An isoleucine on a β-strand sits at the heart of this site on a cadherin domain of human Cadherin-23, offering a binder both backbone hydrogen bonds and a hydrophobic side chain.

Target sequence: TKAEYTAGVATDAKVGSELIQVLALDADIGNNSLVFYSILAIHYFRALANDSEDVGQVFTMGSMDGILRTFDLFMAYSPGYFVVDIVARDLAGHNDTAIIGIYILRDDQRVKIVINEIPDRVRGFEEEF

Starting minibinder, 63 residues: QRRVEFEFPGPNAESDEELEWLARAAGRQLAFYARQGMTASEREEAWRQLQELFAEERRRRAQ

The predicted pose of the binder on its target:
């Protein structure tokens, strides 16, 4: 089963910025085994374009910690979306894969949704108290 | 009272086309959170708030 992750990155993020950590992609990879992470492919989709564009190495993956980091500046990629294919391999040759979706957003295009209580939908339903 | 926060793409766009792209991105982010343990109540409320934010911006741009 392929895991999916999603994150945003600011257009002015500095090179080396941590974006997201993938960890323990699947129970098939043993807890005591060393796991090595790498990027299989990076696909870029400029907003409203039908086709992906070829891009260079704009992210790095920490082989031991599974942390995806920026490796380039992203001002020219806004607005757009990256799809990054990741693989985790153990020493026994087992593989598992994941996809990371990354939006290139300005700071003023990020919102925080706050939920203070679970909505009460019926009479007699015990809500937040 | 419990407070839970979720970060999403929001509707601050420079064109109608970008606005709709951001709306789709917000939907994908919501789907991701749903896979990661967001409760059904939280998903419904987050969706409601997101739809309101995007609808408000659509109205502003239509005037």
């Amino acid at each position: 089963t392929k895991a999916e992750y999603t994150a945003g990155v600011a257009t002015d993020a500095k090179v080396g910025s941590e974006l997201i950590q993938v960890l323990a992609l699947d129970a098939d990879i043993g807890n005591n085994s060393l796991v090595f992470y790498s990027i299989l492919a990076i696909h870029y989709f400029r907003a409203l374009a039908n086709d992906s564009e070829d891009v260079g190495q704009v992210f790095t993956m920490g082989s031991m910690d599974g942390i995806l980091r920026t490796f380039d500046l992203f001002m020219a990629y806004s607005p757009g979306y990256f799809v990054v294919d990741i693989v985790a391999r153990d020493l026994a040759g087992h593989n598992d894969t994941a996809i990371i979706g990354i939006y290139i957003l300005r700071d003023d295009q990020r919102v925080k949704i706050v939920i203070n209580e679970i909505p009460d939908r019926v009479r007699g339903f015990e809500e937040e108290f | 009272q419990r407070r839970v926060e979720f970060e999403f793409p929001g509707p601050n766009a420079e064109s109608d086309e970008e606005l709709e792209w951001l709306a789709r991105a917000a939907g994908r982010q919501l789907a991701f959170y749903a896979r990661q343990g967001m409760t059904a109540s939280e998903r419904e409320e987050a969706w409601r708030q997101l739809q309101e934010l995007f609808a408000e911006e659509r109205r502003r741009r239509a005037q």

That residue is target Ile113. The binder's strand pairs with the target strand that carries it, then leads through a loop into two helices. Below, target residues are labelled as such, and all others are the binder's. Each candidate is made from and compared with the reference, the best design so far. All structures and outcomes here are model predictions, untested by experiment.

## Candidate 1

What do Arg2Phe, Gly10Thr, Glu14Ala and Gln49Tyr do together? The candidate ranks lower. Phe2 reaches target Pro119, and Thr10 adds packing in the loop. However, Ala14 cannot keep the salt bridge to target Arg106, and Glu18 loses its own. Tyr49, in the second helix, gives up a hydrogen bond to the backbone of target Val114. These polar losses may outweigh the new packing.

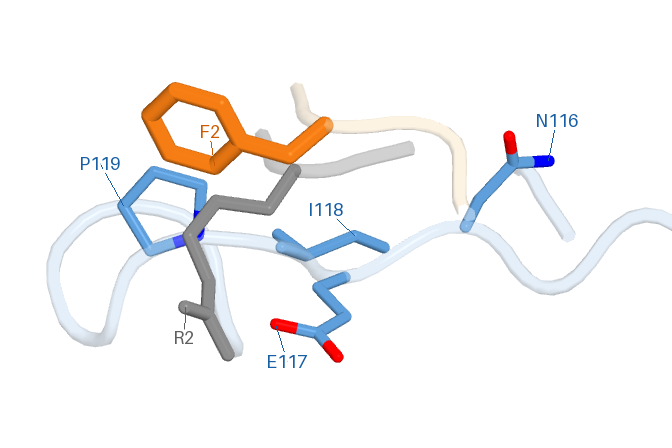
Arg2Phe near target Glu117 and Pro119, with the old side chain gray, the new one orange and target residues blue. Throughout, dashed lines are the polar contacts of just the one model drawn; the text follows the consensus of the predictions, so the two can differ.

## Candidate 2

How do Glu5Val, Gly10Tyr, Pro11Phe and Gln29Tyr fare? Predicted binding is far weaker. Val5 forfeits the strand's salt bridge to target Lys112. The new rings all find contacts, but Asn12 loses hydrogen bonds to target Arg106 and Asp108, suggesting that the loop accommodates bulk poorly.

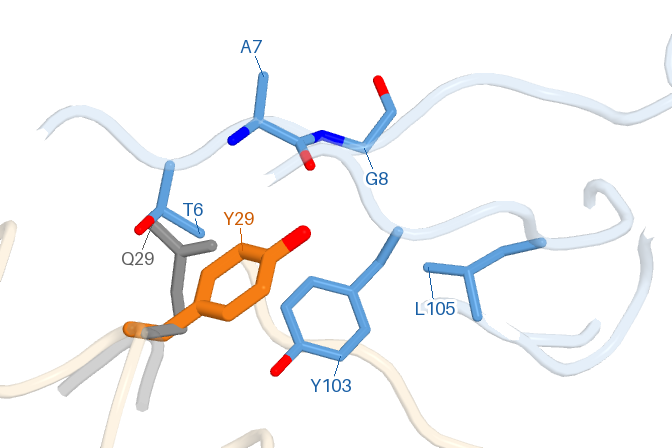
Gln29Tyr beside target Thr6, Ala7, Gly8 and Tyr103.

## Candidate 3

Does Glu14Asp alone matter? The ranking hardly moves. The shorter loop side chain still forms a salt bridge with target Arg106, so either acid seems to serve. The starting design remains the reference.

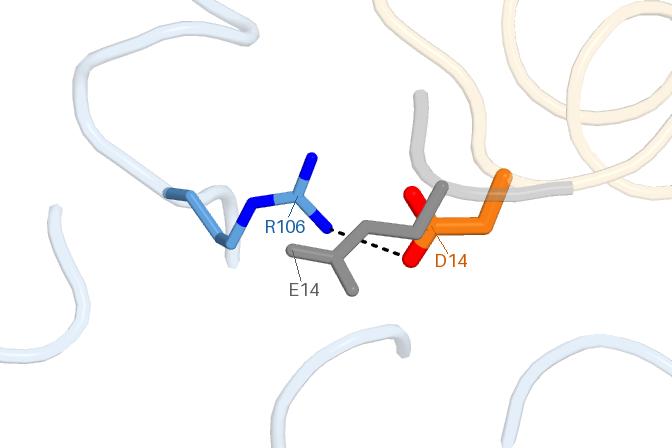
Glu14Asp beside target Arg106.

## Candidate 4

What follows from Phe6Met, in the strand? The modelled interface improves, and this becomes the reference. Like phenylalanine, methionine pairs with the backbone of target Ile113 and rests against target Ile115. Elsewhere, Arg2 gains a salt bridge to target Glu117 while Glu5 loses its bridge to target Lys112. A flexible side chain may fit more easily, though the contacts show no clear cause.

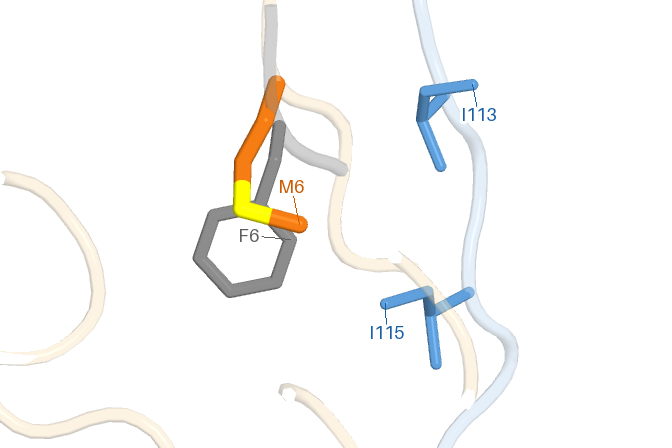
Phe6Met with target Ile113 and Ile115.

## Candidate 5

What is the effect of Trp21Gln, in the first helix? Predicted binding is weaker. Tryptophan spreads across target Ala47, Leu48, Pro79, Gly80 and Tyr103. Glutamine adds a hydrogen bond to the backbone of target Gly80 but no longer reaches target Leu48 or Tyr103. This largely nonpolar patch probably prefers a broad ring.

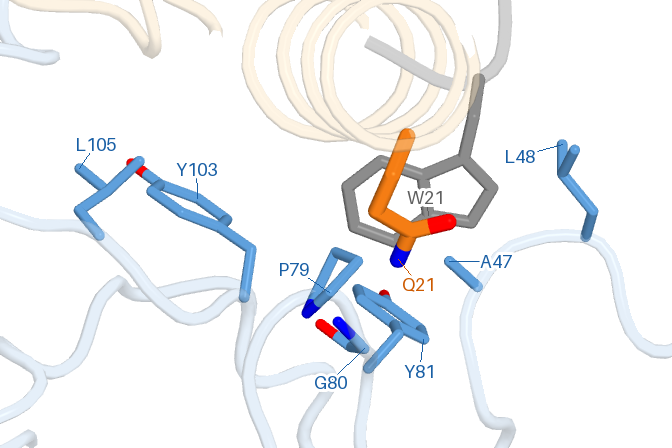
Trp21Gln among target Ala47, Leu48, Pro79, Gly80 and Tyr103.

## Candidate 6

Where do Gln1Tyr, Glu5Trp and Ala13Thr place the design? It ranks far lower. Tyr1 meets target Pro119, Trp5 covers target Lys112 as well as Val114, and Thr13 stays at the fringe. The Arg2 salt bridge to target Glu117 and the Glu18 hydrogen bond to target Gln109 disappear. Those losses may contribute, but no single mutation can be blamed.

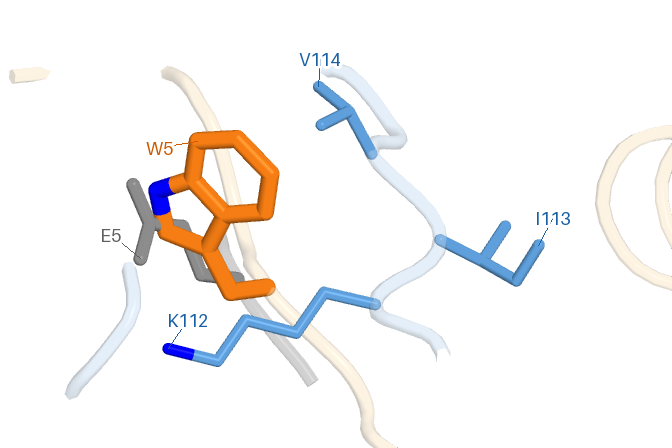
Glu5Trp beside target Lys112 and Val114.

## Candidate 7

What happens with Glu7Ile? The modelled interface deteriorates. This strand glutamate forms a salt bridge with target Arg110. Isoleucine lies against target Arg110 and Lys112 without balancing either positive charge, a likely reason for the decline.

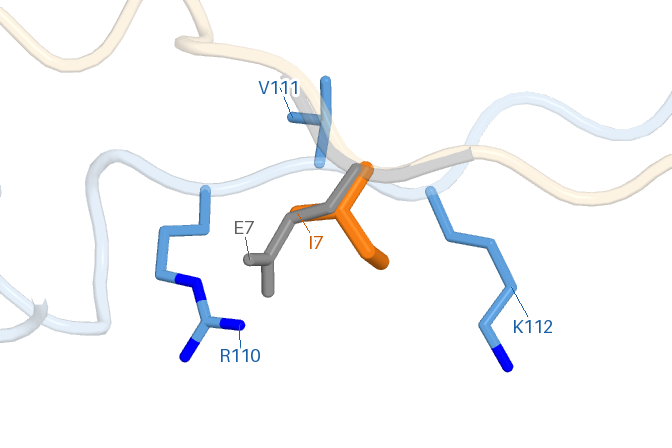
Glu7Ile alongside target Arg110, Val111 and Lys112.

## Candidate 8

Does Glu17Val shift the prediction? Predicted binding is essentially unchanged, and the mutation is not kept. Both side chains lean from the first helix onto target Leu48, a contact that apparently needs no charge.

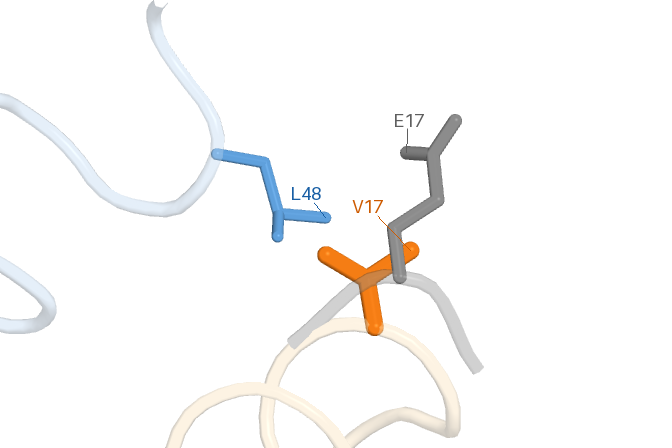
Glu17Val next to target Leu48.

## Candidate 9

How do Arg3Gln, Phe8Trp, Ser41Arg and Gln49Lys compare with the reference? Together they rank slightly lower. Trp8 and Lys49 preserve the contacts with target Ile113, and Gln3 adds a hydrogen bond to target Asn116. Arg41 pairs with target Glu117 but approaches the like charge of target Arg123. Met6 and Ala25 slip off target Ile115 and Tyr103, respectively, so gains and losses may nearly cancel.

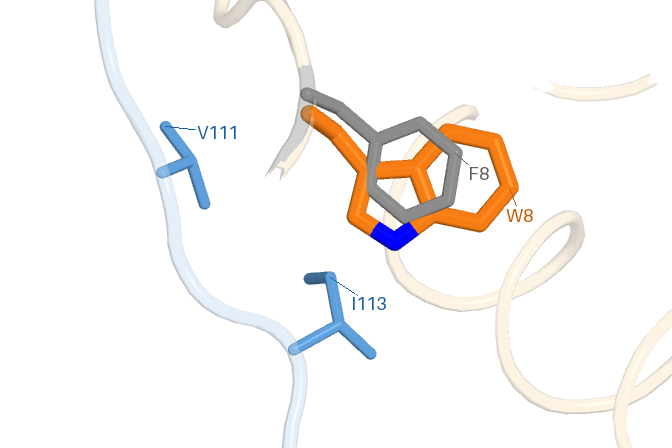
Phe8Trp with target Val111 and Ile113.

## Candidate 10

What comes of Met6Phe, Phe8Met, Ser41Arg and Ala46Val? Predicted binding is slightly stronger, and all are carried into the new reference. In the second helix, Ala46 only grazes target Ile113 and Ile115, whereas valine settles against both. Phe6 and Met8 maintain the strand pairing, though Phe6 lacks methionine's contact with target Ile115, and Arg41 has no stable partner. Fuller hydrophobic packing by Val46 is plausible, but its contribution is not isolated.

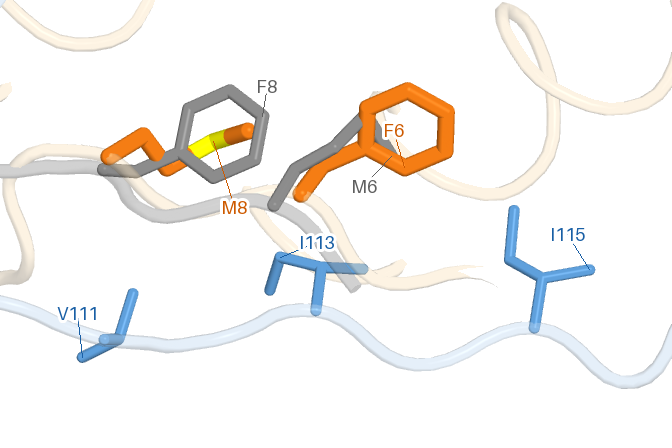
Phe8Met and Met6Phe with target Val111, Ile113 and Ile115.

## Candidate 11

What do Gln29Trp, Phe32Ser and Arg41Ile do in the helices? The design ranks lower. Trp29 trades a hydrogen bond to the backbone of target Thr6 for packing around target Tyr103 and Leu105. Ser32 hydrogen-bonds to target Thr6 but falls short of target Ile20, which the phenyl ring reaches. Position 41 stays unengaged. Losing the ring's nonpolar cover may be part of the cost.

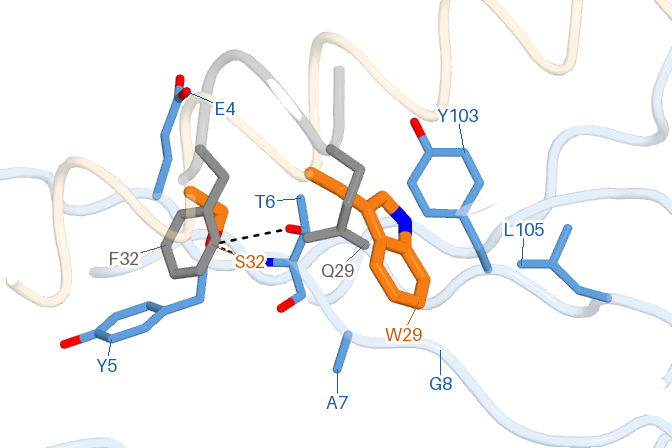
Phe32Ser and Gln29Trp near target Tyr5, Thr6, Tyr103 and Leu105.

## Candidate 12

And Glu14Asp, Arg41Ser and Glu44Arg? Predicted binding weakens. Asp14 retains the salt bridge to target Arg106, and positions 41 and 44 in the second helix make no lasting target contact before or after. The contacts leave this result unexplained.

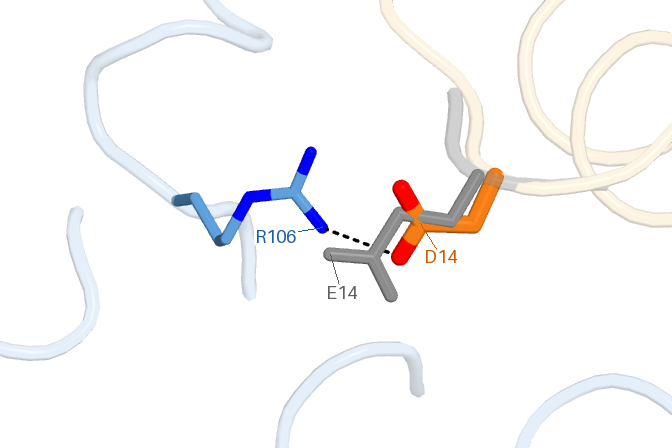
Glu14Asp next to target Arg106.

## Candidate 13

What changes with Gln1Ser, Gly10Ala, Glu42Gln and Glu44Arg? The candidate ranks about level with the reference, which stays. Ala10 adds packing along target Gln109 to Val111, and Gln42 replaces a like-charge encounter with target Glu117 by a hydrogen bond. Ser1 and Arg44 have little or no contact. The loop loses bonds to target Arg106 and Asp108, perhaps offsetting the gains.

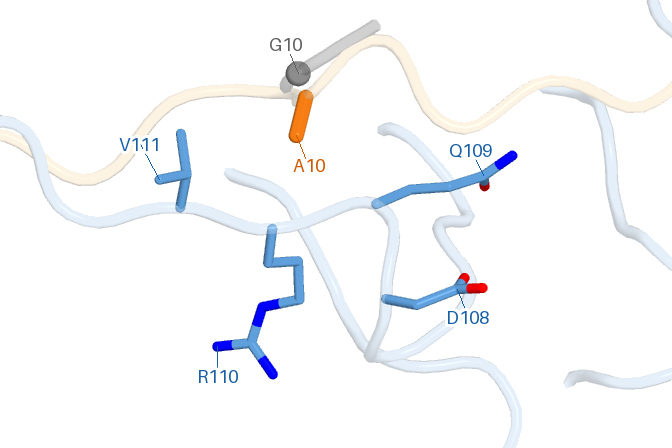
Gly10Ala beside target Gln109, Arg110 and Val111.

## Candidate 14

How does the design respond to Arg3Ser, Pro11Met, Phe32Leu and Glu42Leu? The modelled interface deteriorates sharply. Met11 gains contacts with target Gln109 and Val111, but Ser3 leaves target Val114, Leu32 misses target Ile20, and Leu42 touches only target Ile115. The Glu7 salt bridge to target Arg110 also goes. The damage may be spread over several sites.

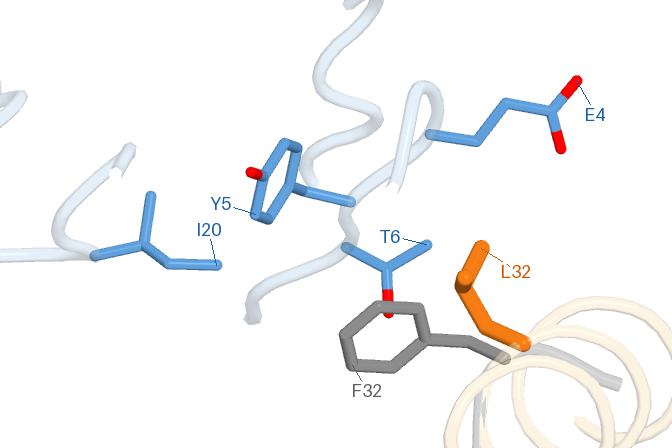
Phe32Leu with target Glu4, Tyr5, Thr6 and Ile20.

## Candidate 15

What about Arg3Phe, Gly10Val, Phe32Leu and Thr39Gln? This combination ranks far lower. Phe3 and Val10 add packing, while Gln39 stays off the interface. Leu32 keeps target Thr6 but loses target Tyr5 and Ile20, and Glu14 parts from target Arg106. A crowded loop and the missing ring are both possible causes.

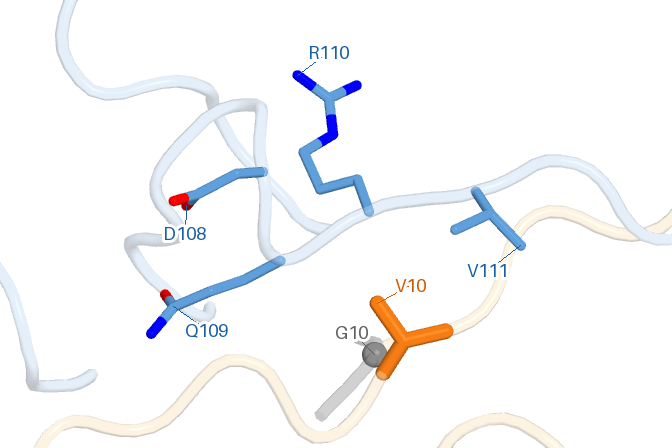
Gly10Val beside target Asp108, Gln109, Arg110 and Val111.

## Candidate 16

What results from Glu14Asp, Trp21Phe and Glu42Gln? Predicted binding is stronger, making this the reference. Phe21 keeps the tryptophan's contacts and adds target Tyr81. Gln42 hydrogen-bonds to target Glu117, probably relieving repulsion between two acids, and Asp14 holds on to target Arg106. Glu14Asp alone is neutral in an earlier background, which points toward the other two mutations without separating them.

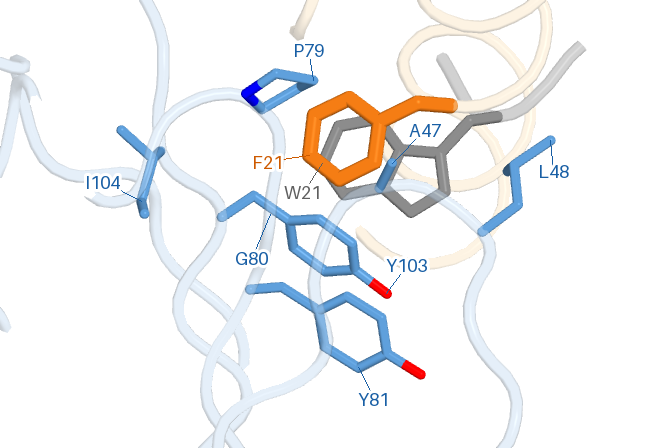
Trp21Phe among target Ala47, Pro79, Gly80, Tyr81 and Tyr103.

## Candidate 17

What does Val4Trp do in the strand? The ranking is much the same, and the mutation is not kept. Backbone pairing with target Ile115 persists and the ring meets target Glu117, but Arg2 loses its salt bridge to that residue, possibly an even trade.

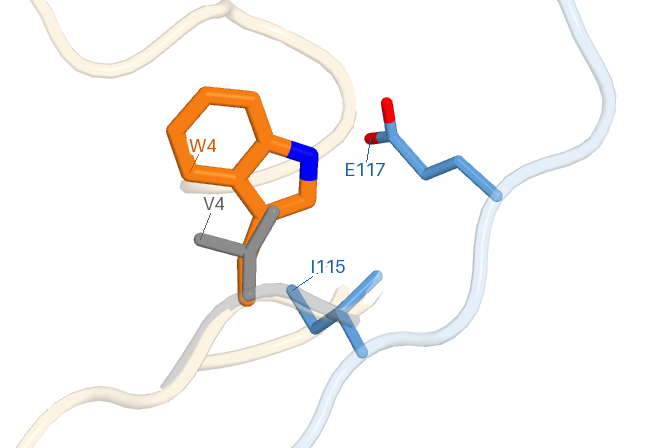
Val4Trp near target Ile115 and Glu117.

## The resulting design

Candidate 16 is the best overall and ranks far higher than the start. It carries Phe8Met, Glu14Asp, Trp21Phe, Ser41Arg, Glu42Gln and Ala46Val, with position 6 back to phenylalanine.

Final sequence: QRRVEFEMPGPNADSDEELEFLARAAGRQLAFYARQGMTARQREEVWRQLQELFAEERRRRAQ

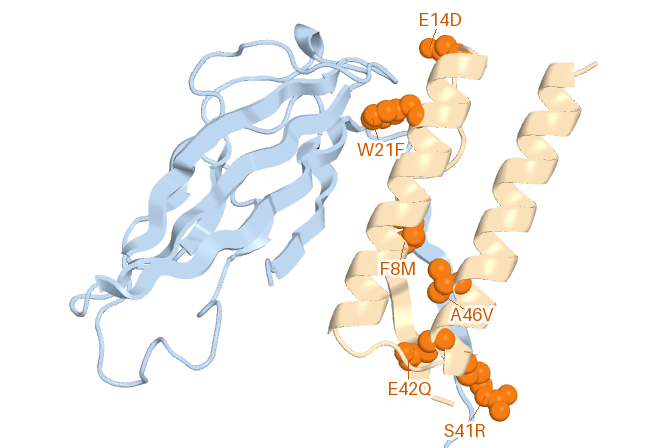
The final complex, with the target pale blue, the binder pale orange and side chains that differ from the start as orange spheres.

## What this target wants

The predictions favor a binder strand paired through positions 4, 6 and 8 with target Ile115, Ile113 and Val111. Hydrophobic side chains cover those isoleucines: phenylalanine or methionine at 6 and 8, joined by Val46 and Leu50. In the first helix, they favor an aromatic ring at 21 against the patch around target Pro79 and Tyr103, and probably phenylalanine at 32, reaching target Ile20.

Around this core, the favored designs place acids at 14 and 18 near target Arg106, Asn12 beside target Asp108, and a neutral amide at 42 beside target Glu117. Glutamate is preferred to isoleucine at 7, although its salt bridge is absent from the final model.

The predictions argue against glutamine at 21 and, less directly, against smaller side chains at 32 or anything larger than alanine at 10, changes seen only in combinations. Above all, they discourage adding peripheral packing at the expense of existing salt bridges and the loop's hydrogen bonds.